Antibody Fv replacements against a cupredoxin domain

The target was a cupredoxin domain-containing protein from Alphaproteobacteria, and the sequence used may be a single domain of it. The binding site spanned a strand surface and the neighbouring loops. The binder was an antibody Fv with a heavy chain (HC) and a light chain (LC), each numbered sequentially rather than by an antibody scheme. All structures and binding effects here were computed, and none was measured.

Target sequence: MAFGVCAAWAADTVTVSQSRRVFDPPQIDIVRGTTVRFVNDDGRLLHQVYTSSPTFSFDSGEQKPGATVEARFDKPGTFTVLCGIHPKMRLSVTVR

Starting design: VH: EVQLQQSGAELVRPGALVKLSCKASGFDLMFFEIHWVKQRPEQGLELIGWIITGPGRAIYDPKFQDKASITADTSSNTAYLQLSSLTSEDTAVYYCARLTERSYDYWGQGTTLTVSS VL: DIKMTQSPSSMSASLGESVTITCKASRDISDYLSWYQQKPWKSPKTLIYYADKLEDGVPSRFSGSGSGQDYSLTISSLESDDTATYYCLQYDEFPWTFGSGTKLELK

The two are predicted to dock like this:
């Protein structure tokens, strides 16, 4: 698999971990229609996953430890995904 | 030239409902979280919650879950705090503030709410 | 919820002196702590973020320090304009919680 290219094959899913107050990986490169699966792997911390832009917005609300949130990225562009609780946490999502 | 302009002081009766506003200028509300903070002399500062205007979802401190409703309107670049079932405990100054990756960099001037019979 | 214990609750000091205000968190907050200044009848203003980072436009006589559970704000070379209430805020664990404040008056 080429780096950063998410197959639109069977699952269409890319997983991003939230651990130690960071998104891992901190950037992903996907094709439109990909679902990104956000997993809170920070044993006791609440997190949140959101993006806010003119073309696409979503917000998980409270994301408890161990919780999984999915968001489908259907629009091309570059989106910044953030945690509302930990302002330094950011993920860059490029959608082709 | 960033500003958060809050609505004027309110004097209301117990049991009433009030909607406070926070109008942003100099930036697009869509790209920032707007937080609401309550201040009483004896209890200091308390976070009520925040909103992210794109999705329009608010997050609340549990103490305010049944008291407050935070909304925003991107077309008017304005955030709102609605408080319901008002009691004397709701008498306070209410601030809106813009969050950045660092901290709150701009605060509104505050709105004084007085709940009196 | 994380309890923030701020001390002292009030203090008086003379022009040119140095003062230190402390906040203790009930749990390790990993430097997710900010300091605010609120002058009478005004909105709060950020002084320090992430424990020790000075906000743009804030005089360097304000400094933050600490780690883990124990944090301090130091104001050196006090000026009359420093009369204010100072608050800490932890923003590591939700809900975010403020310290109870420190009222500083200049003699």
């Amino acid at each position: 698999m080429a780096f950063g290219v998410c197959a639109a094959w069977a699952a269409d899913t890319v997983t991003v971990s939230q651990s130690r107050r960071v998104f891992d990986p901190p950037q992903i490169d996907i094709v439109r229609g990909t679902t990104v699966r956000f997993v809170n792997d920070d044993g006791r911390l609440l997190h949140q996953v959101y993006t806010s832009s003119p073309t696409f917005s979503f917000d998980s609300g409270e994301q408890k430890p161990g919780a999984t949130v999915e968001a489908r990225f259907d629009k091309p562009g570059t989106f910044t995904v953030l945690c509302g609780i930990h302002p330094k946490m950011r993920l860059s999502v490029t959608v082709r | 030239e960033v500003q958060l302009q809050q609505s004027g002081a309110e004097l209301v009766r117990p049991g009433a409902l009030v909607k406070l506003s926070c109008k942003a200028s100099g930036f697009d509300l869509m790209f920032f979280e707007i937080h609401w903070v309550k201040q009483r002399p004896e209890q200091g500062l308390e976070l009520i919650g925040w909103i992210i205007t794109g999705p329009g979802r608010a997050i609340y401190d549990p103490k305010f879950q049944d008291k407050a409703s935070i909304t925003a309107d991107t077309s008017s670049n304005t955030a709102y705090l609605q408080l319901s079932s008002l009691t004397s405990e709701d008498t306070a100054v209410y601030y809106c503030a813009r969050l950045t990756e660092r901290s709150y960099d701009y605060w509104g001037q505050g709105t004084t709410l007085t709940v009196s019979s | 919820d994380i309890k923030m214990t701020q001390s002292p609750s009030s203090m008086s000091a003379s022009l040119g002196e140095s003062v230190t205000i402390t906040c203790k968190a009930s749990r390790d907050i990993s430097d997710y702590l900010s300091w605010y200044q609120q002058k009478p009848w005004k909105s709060p203003k950020t002084l320090i973020y992430y424990a020790d980072k000075l906000e743009d436009g804030v005089p360097s006589r304000f400094s933050g320090s600490g780690s883990g559970q124990d944090y301090s704000l130091t104001i050196s070379s006090l000026e009359s304009d420093d009369t204010a209430t100072y608050y800490c805020l932890q923003y590591d664990e939700f809900p975010w919680t403020f310290g109870s404040g420190t009222k500083l008056e200049l003699k």

In the starting model, HC CDR-H1 and CDR-H2 lay along the target's strand surface from Tyr50 to Asp59. The LC met target Arg21, Leu45 and Leu46, and both chains closed around the target loop from Gly84 to Lys88. Each variant was made from, and compared with, the best design up to that point, called the parent sequence.

Variant 1. The replacement HC T100S removed a methyl group from CDR-H3, where Thr100 had only grazed target Pro87. Predicted affinity was severely compromised. The variant could not be placed reliably on the target, and so faint a contact did not explain the loss. The branched threonine may have helped hold the loop in shape.

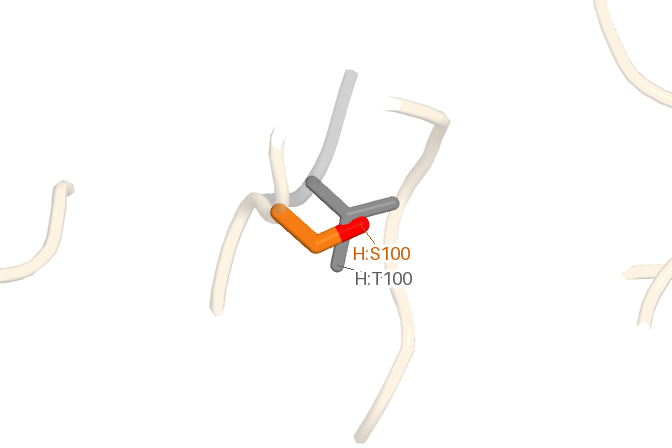
HC T100S, with no target residue near enough to be drawn; in the close-ups the old side chain is gray, the new one orange and target residues blue. In every panel, a dashed line is a polar contact in that particular model; only those that persist from model to model count as bonds in the text.

Variant 2. HC M30D and HC P55I were made together. Met30, in CDR-H1, had hydrogen bonded through its backbone to target Ser52 and rested against Ser53 and Pro54. Pro55, in CDR-H2, had lain across target Ser52, Ser57, Phe58 and Asp59. The pair was a major predicted setback, and no trustworthy complex emerged. Aspartate may have been costly to bury against an uncharged patch, or losing proline may have loosened the CDR-H2 turn, but the effects could not be separated.

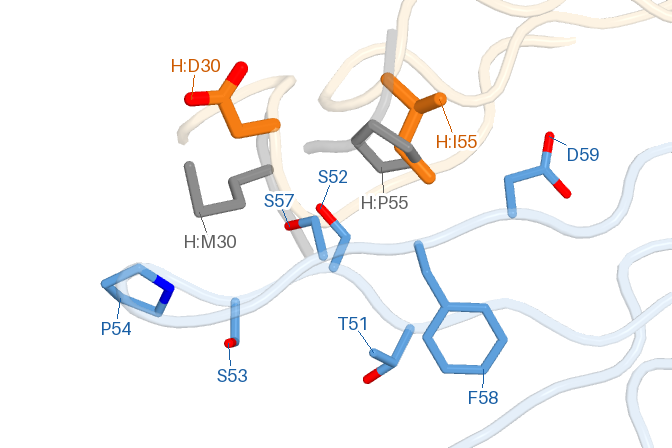
HC M30D and P55I beside target Ser52, Ser53, Pro54, Ser57, Phe58 and Asp59.

Variant 3. HC G54Y put an aromatic side chain on a CDR-H2 glycine whose backbone had hydrogen bonded to target Ser52. Computed affinity went sharply down, and the binding mode became uncertain. A backbone this close to the target probably left no room for a ring, and the turn may also have needed angles that glycine adopts most easily.

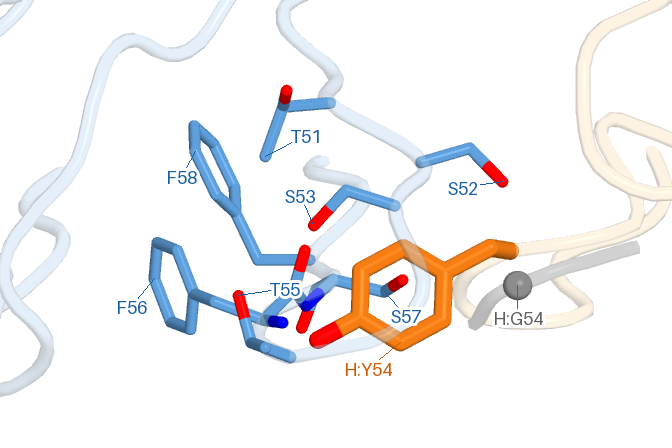
HC G54Y laid onto the parent's pose, near target residues Thr51 to Ser53 and Thr55 to Phe58.

Variant 4. LC S30Y enlarged a CDR-L1 serine that had touched and hydrogen bonded to target Arg21. By the model's reckoning, this variant bound much more strongly, and it became the parent sequence. Tyr30 lay against Arg21 without the hydrogen bond, an arrangement that can suit a ring and a flat, charged guanidinium group. Elsewhere, HC Trp50 gained a hydrogen bond to target Gln48 and HC Glu101 a salt bridge to target Arg90, while HC Glu33 lost contact with target Tyr50. The gain may therefore have come partly from a resettling of the whole Fv.

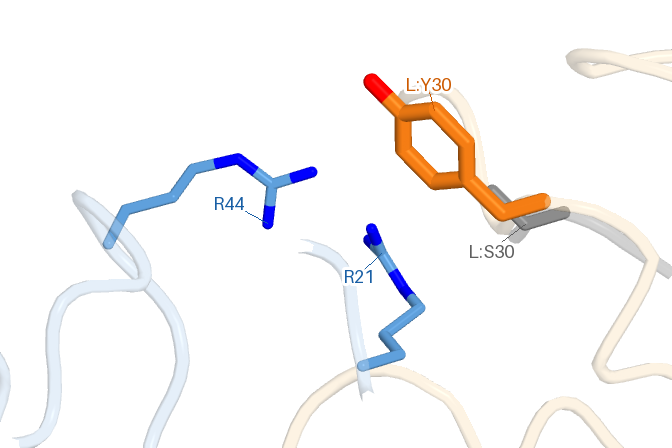
LC S30Y with target Arg21 and Arg44.

Variant 5. LC F94W enlarged the CDR-L3 ring that had sat against target Leu46 and Ile85. Affinity was predicted to be compromised. Trp94 reached the same residues, but HC Trp50 and Ile59 lost their contacts with target Gln48. HC Glu33 returned to target Tyr50, and HC Arg57 formed a salt bridge with target Asp59. The bulkier indole seemed to shift the neighbouring HC without improving the hydrophobic fit.

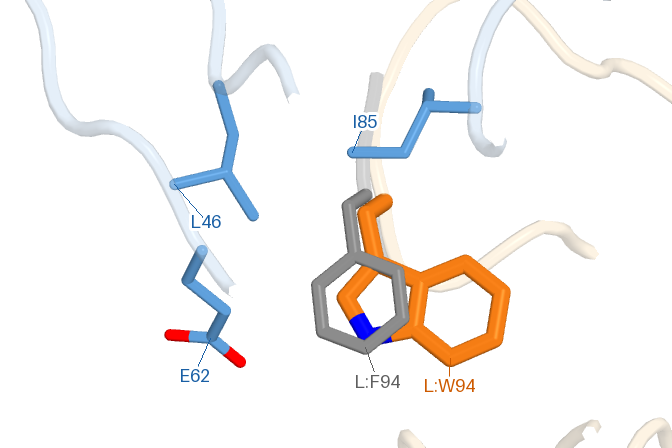
LC F94W among target Leu46, Glu62 and Ile85.

Variant 6. HC E101G was combined with the reversion LC Y30S. Glu101, in CDR-H3, had formed the salt bridge with target Arg90, and Tyr30 had covered target Arg21. In the prediction this was a large setback, with no dependable placement of the Fv. The reversion alone would have undone the previous gain, so the cost of losing the salt bridge, or of making CDR-H3 more flexible, remained unclear.

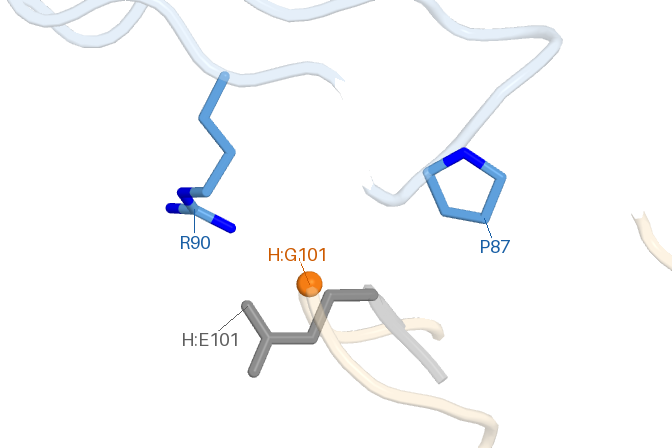
HC E101G with target Pro87 and Arg90.

Variant 7. HC R57N shortened a CDR-H2 arginine that had hydrogen bonded to the backbone of target Asp59 and stretched along Asp59, Ser60 and Gly61. Predicted affinity was essentially flat, and the parent sequence was kept. Asn57 touched only Asp59 but still hydrogen bonded to it. This suggested that a polar contact there was enough, and that arginine's reach and charge added little.

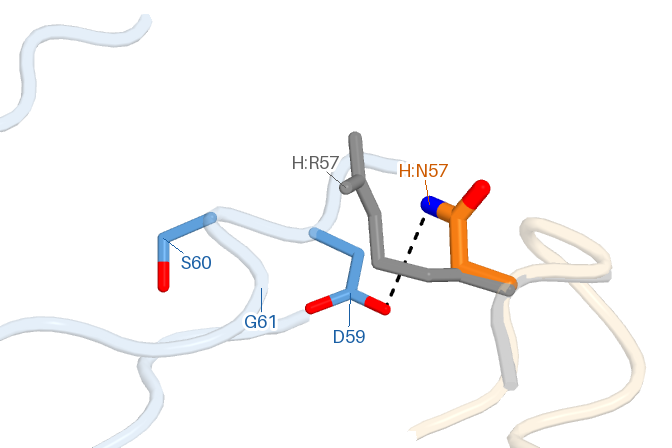
HC R57N beside target Asp59, Ser60 and Gly61.

Variant 8. LC Y50V replaced a CDR-L2 tyrosine that had lain along target Lys88 and hydrogen bonded to its backbone. The model made this variant a far weaker binder than the parent sequence. Val50 still touched Lys88 but could not form the bond, and HC Arg57 lost its own bond to target Asp59. Added contacts, including LC Tyr32 with target Lys88 and LC Trp96 with target Pro87, did not compensate. The position appeared to need both tyrosine's broad face and its hydroxyl.

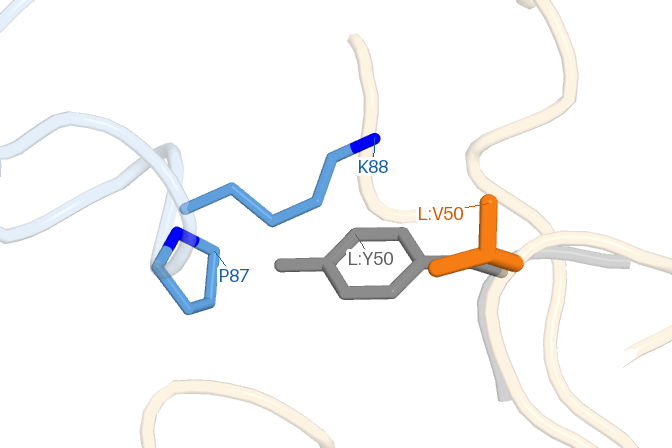
LC Y50V with target Pro87 and Lys88.

Variant 9. LC F94L put an aliphatic side chain in place of the ring that had spanned target Leu46 and Ile85. Computed affinity was badly compromised. Leu94 reached only Ile85, and HC Trp50 lost both its contact with Ile85 and its bond to target Gln48, although HC Glu33 regained target Tyr50. With tryptophan also disfavored, this hydrophobic patch seemed to fit a side chain of phenylalanine's size and shape.

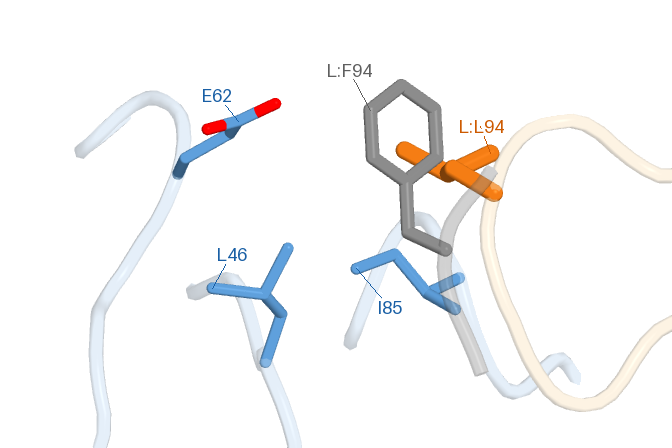
LC F94L among target Leu46, Glu62 and Ile85.

Variant 10. HC F31Y added a hydroxyl to the CDR-H1 ring that had rested on target Pro54. The change was a predicted setback. Tyr31 kept that contact, and its hydroxyl found no partner on the target. HC Glu33 bonded to target Tyr50 again, while HC Trp50 lost its bond to target Gln48. An unpaired polar group or a small shift of the HC could have been responsible.

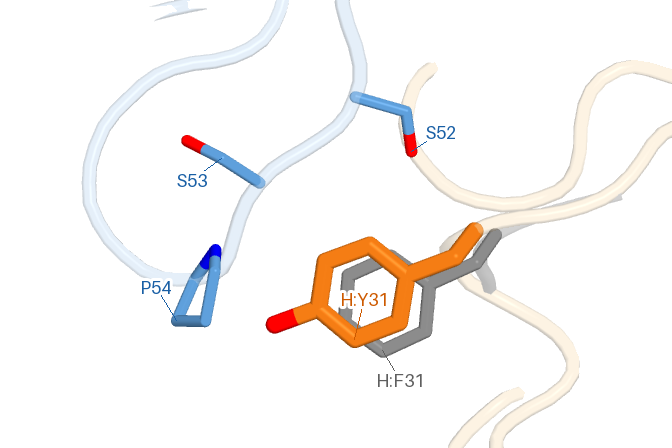
HC F31Y near target Ser52, Ser53 and Pro54.

Variant 11. LC Y50R exchanged the tyrosine that had flanked target Lys88 and bonded to its backbone for a long, positive side chain. Modelled affinity dropped steeply, and no convincing complex was obtained. Repulsion from Lys88 was plausible, but neutral valine had also fared badly, so loss of the tyrosine itself was the likely common cause.

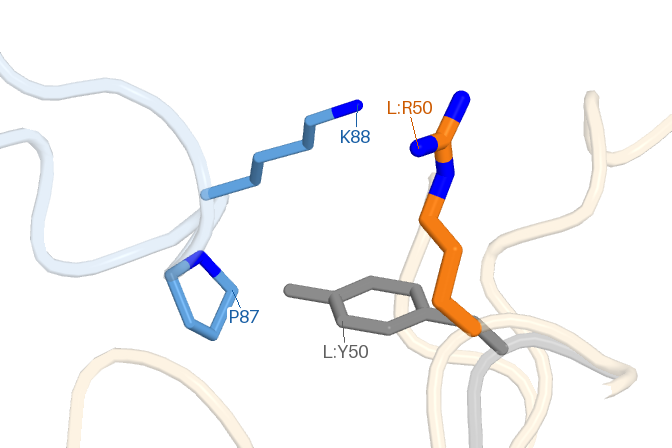
LC Y50R with target Pro87 and Lys88.

Variant 12. HC T53V and HC R57S were made together in CDR-H2. Thr53 had made no steady target contact, while Arg57 had run along target Asp59 to Gly61 and bonded to the Asp59 backbone. The variant was predicted to bind more strongly, and both replacements entered the parent sequence. Val53 just brushed target Ser52, and Ser57 touched and hydrogen bonded to Asp59. HC Pro55 regained target Ser52, and HC Glu33 regained target Tyr50. A compact serine may have let the loop sit closer, though this variant alone could not assign the credit.

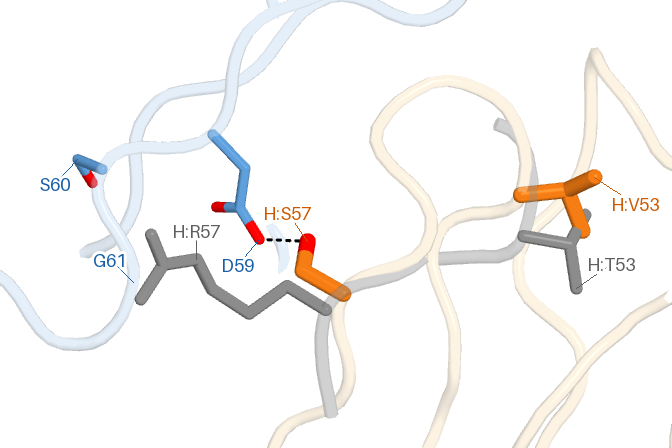
HC R57S and T53V, with target Asp59, Ser60 and Gly61.

Variant 13. LC Y30S, this time alone, removed the ring that had lain against target Arg21. Predicted affinity was about unaltered, and Tyr30 stayed in the parent sequence. Ser30 restored the hydrogen bond to Arg21, while HC Trp50 lost contact with target Ile85 and HC Ile59 with target Gly61. Tyrosine's earlier advantage thus appeared to depend on context and had faded once CDR-H2 changed, for reasons the contacts did not reveal.

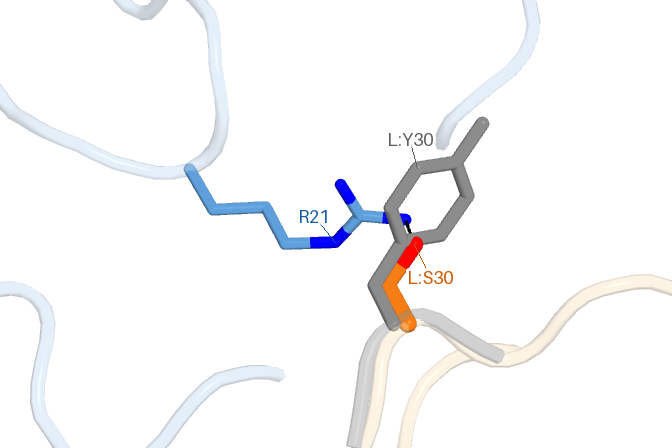
LC Y30S with target Arg21.

Variant 14. HC E33P replaced a CDR-H1 glutamate that had touched and hydrogen bonded to target Tyr50. This was a predicted improvement, and Pro33 was carried forward. Proline made only glancing contact with Tyr50, and no new contacts appeared elsewhere. The glutamate's bond had come and gone among earlier variants without tracking their outcomes. It may not have repaid the cost of partly burying a charge, and proline may also have stiffened the loop.

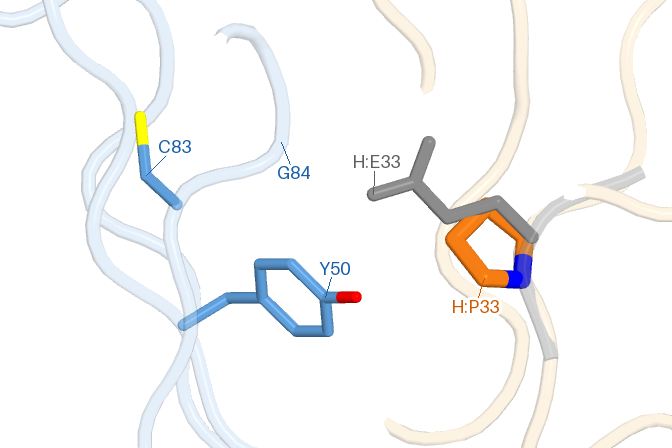
HC E33P near target Tyr50, Cys83 and Gly84.

Variant 15. HC V53T restored threonine where valine had lightly touched target Ser52. Computed affinity stayed about level, and Val53 was retained. Thr53 made the same marginal contact, HC Ile52 picked up target Gln48, and HC Met30 lost some contact with target Ser52. Either branched residue evidently served, which pointed to R57S as the likelier source of the gain in variant 12.

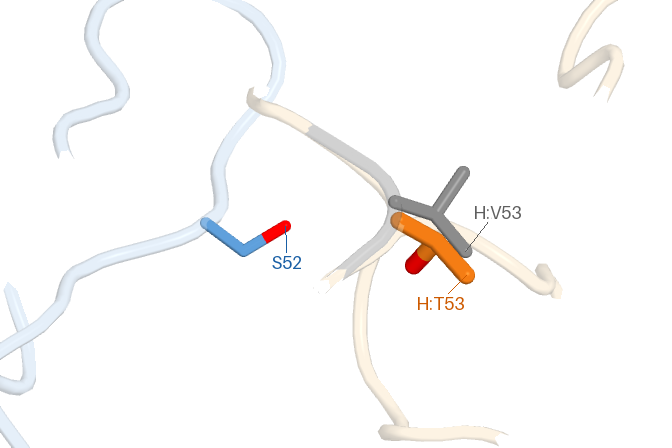
HC V53T with target Ser52.

Variant 16. HC M30F put a ring in place of the methionine that had covered target Ser52, Ser53 and Pro54 and bonded through its backbone to Ser52. By the model's estimate, the variant bound about as well as the parent sequence, which was kept. Phe30 covered the same patch, but the backbone bonds from HC positions 30 and 54 to Ser52 were lost, as was HC Pro55's contact with it. The ring's broader surface may have offset those losses.

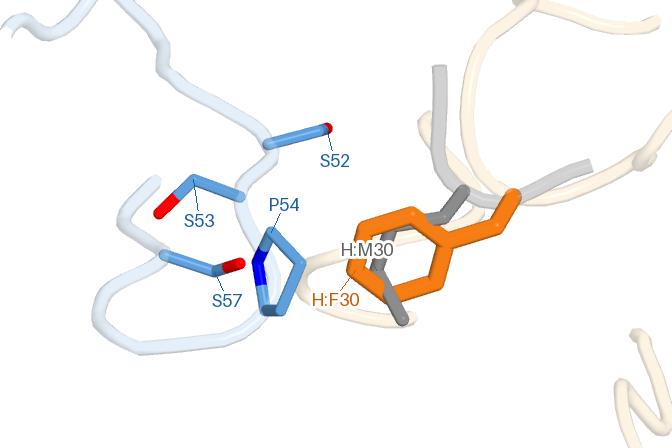
HC M30F beside target Ser52, Ser53, Pro54 and Ser57.

The best design overall was variant 14, which carried LC S30Y with HC E33P, T53V and R57S. It was predicted to bind far better than the starting design, and its interface was modelled with confidence.

Final design: VH: EVQLQQSGAELVRPGALVKLSCKASGFDLMFFPIHWVKQRPEQGLELIGWIIVGPGSAIYDPKFQDKASITADTSSNTAYLQLSSLTSEDTAVYYCARLTERSYDYWGQGTTLTVSS VL: DIKMTQSPSSMSASLGESVTITCKASRDIYDYLSWYQQKPWKSPKTLIYYADKLEDGVPSRFSGSGSGQDYSLTISSLESDDTATYYCLQYDEFPWTFGSGTKLELK

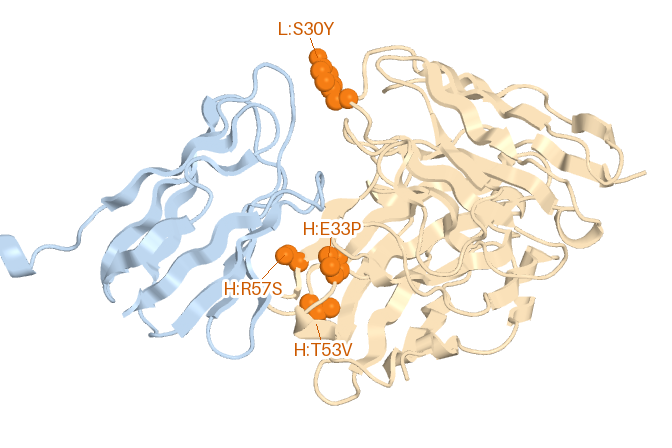
The whole final complex, with the target pale blue, the binder pale orange and side chains that differ from the start as orange spheres.

For this target, the predictions favored aromatic coverage of the loops. LC position 94 wanted phenylalanine against target Leu46 and Ile85, and LC position 50 wanted tyrosine along target Lys88. Target Arg21 accepted tyrosine or serine at LC position 30, with tyrosine ahead in the starting background. The final model also relied on residues never varied alone. HC Trp50 and Leu99 and LC Tyr32, Tyr91 and Trp96 enclosed the target loop from Gly84 to Pro87, while LC Asp92 and HC Glu101 paired with target Arg21 and Arg90.

Along the strand surface, the predictions favored a close, largely uncharged fit from the HC. That meant methionine or phenylalanine at 30, phenylalanine at 31, proline over glutamate at 33, glycine at 54, and a small hydrogen-bonding residue such as serine at 57, facing target Asp59. Position 53 tolerated valine or threonine, and Thr100 was best left alone despite its slight contact. The changes to avoid were bulk at HC 54, a hydroxyl at HC 31, the pairing of HC M30D with P55I, resizing LC Phe94 and giving up LC Tyr50.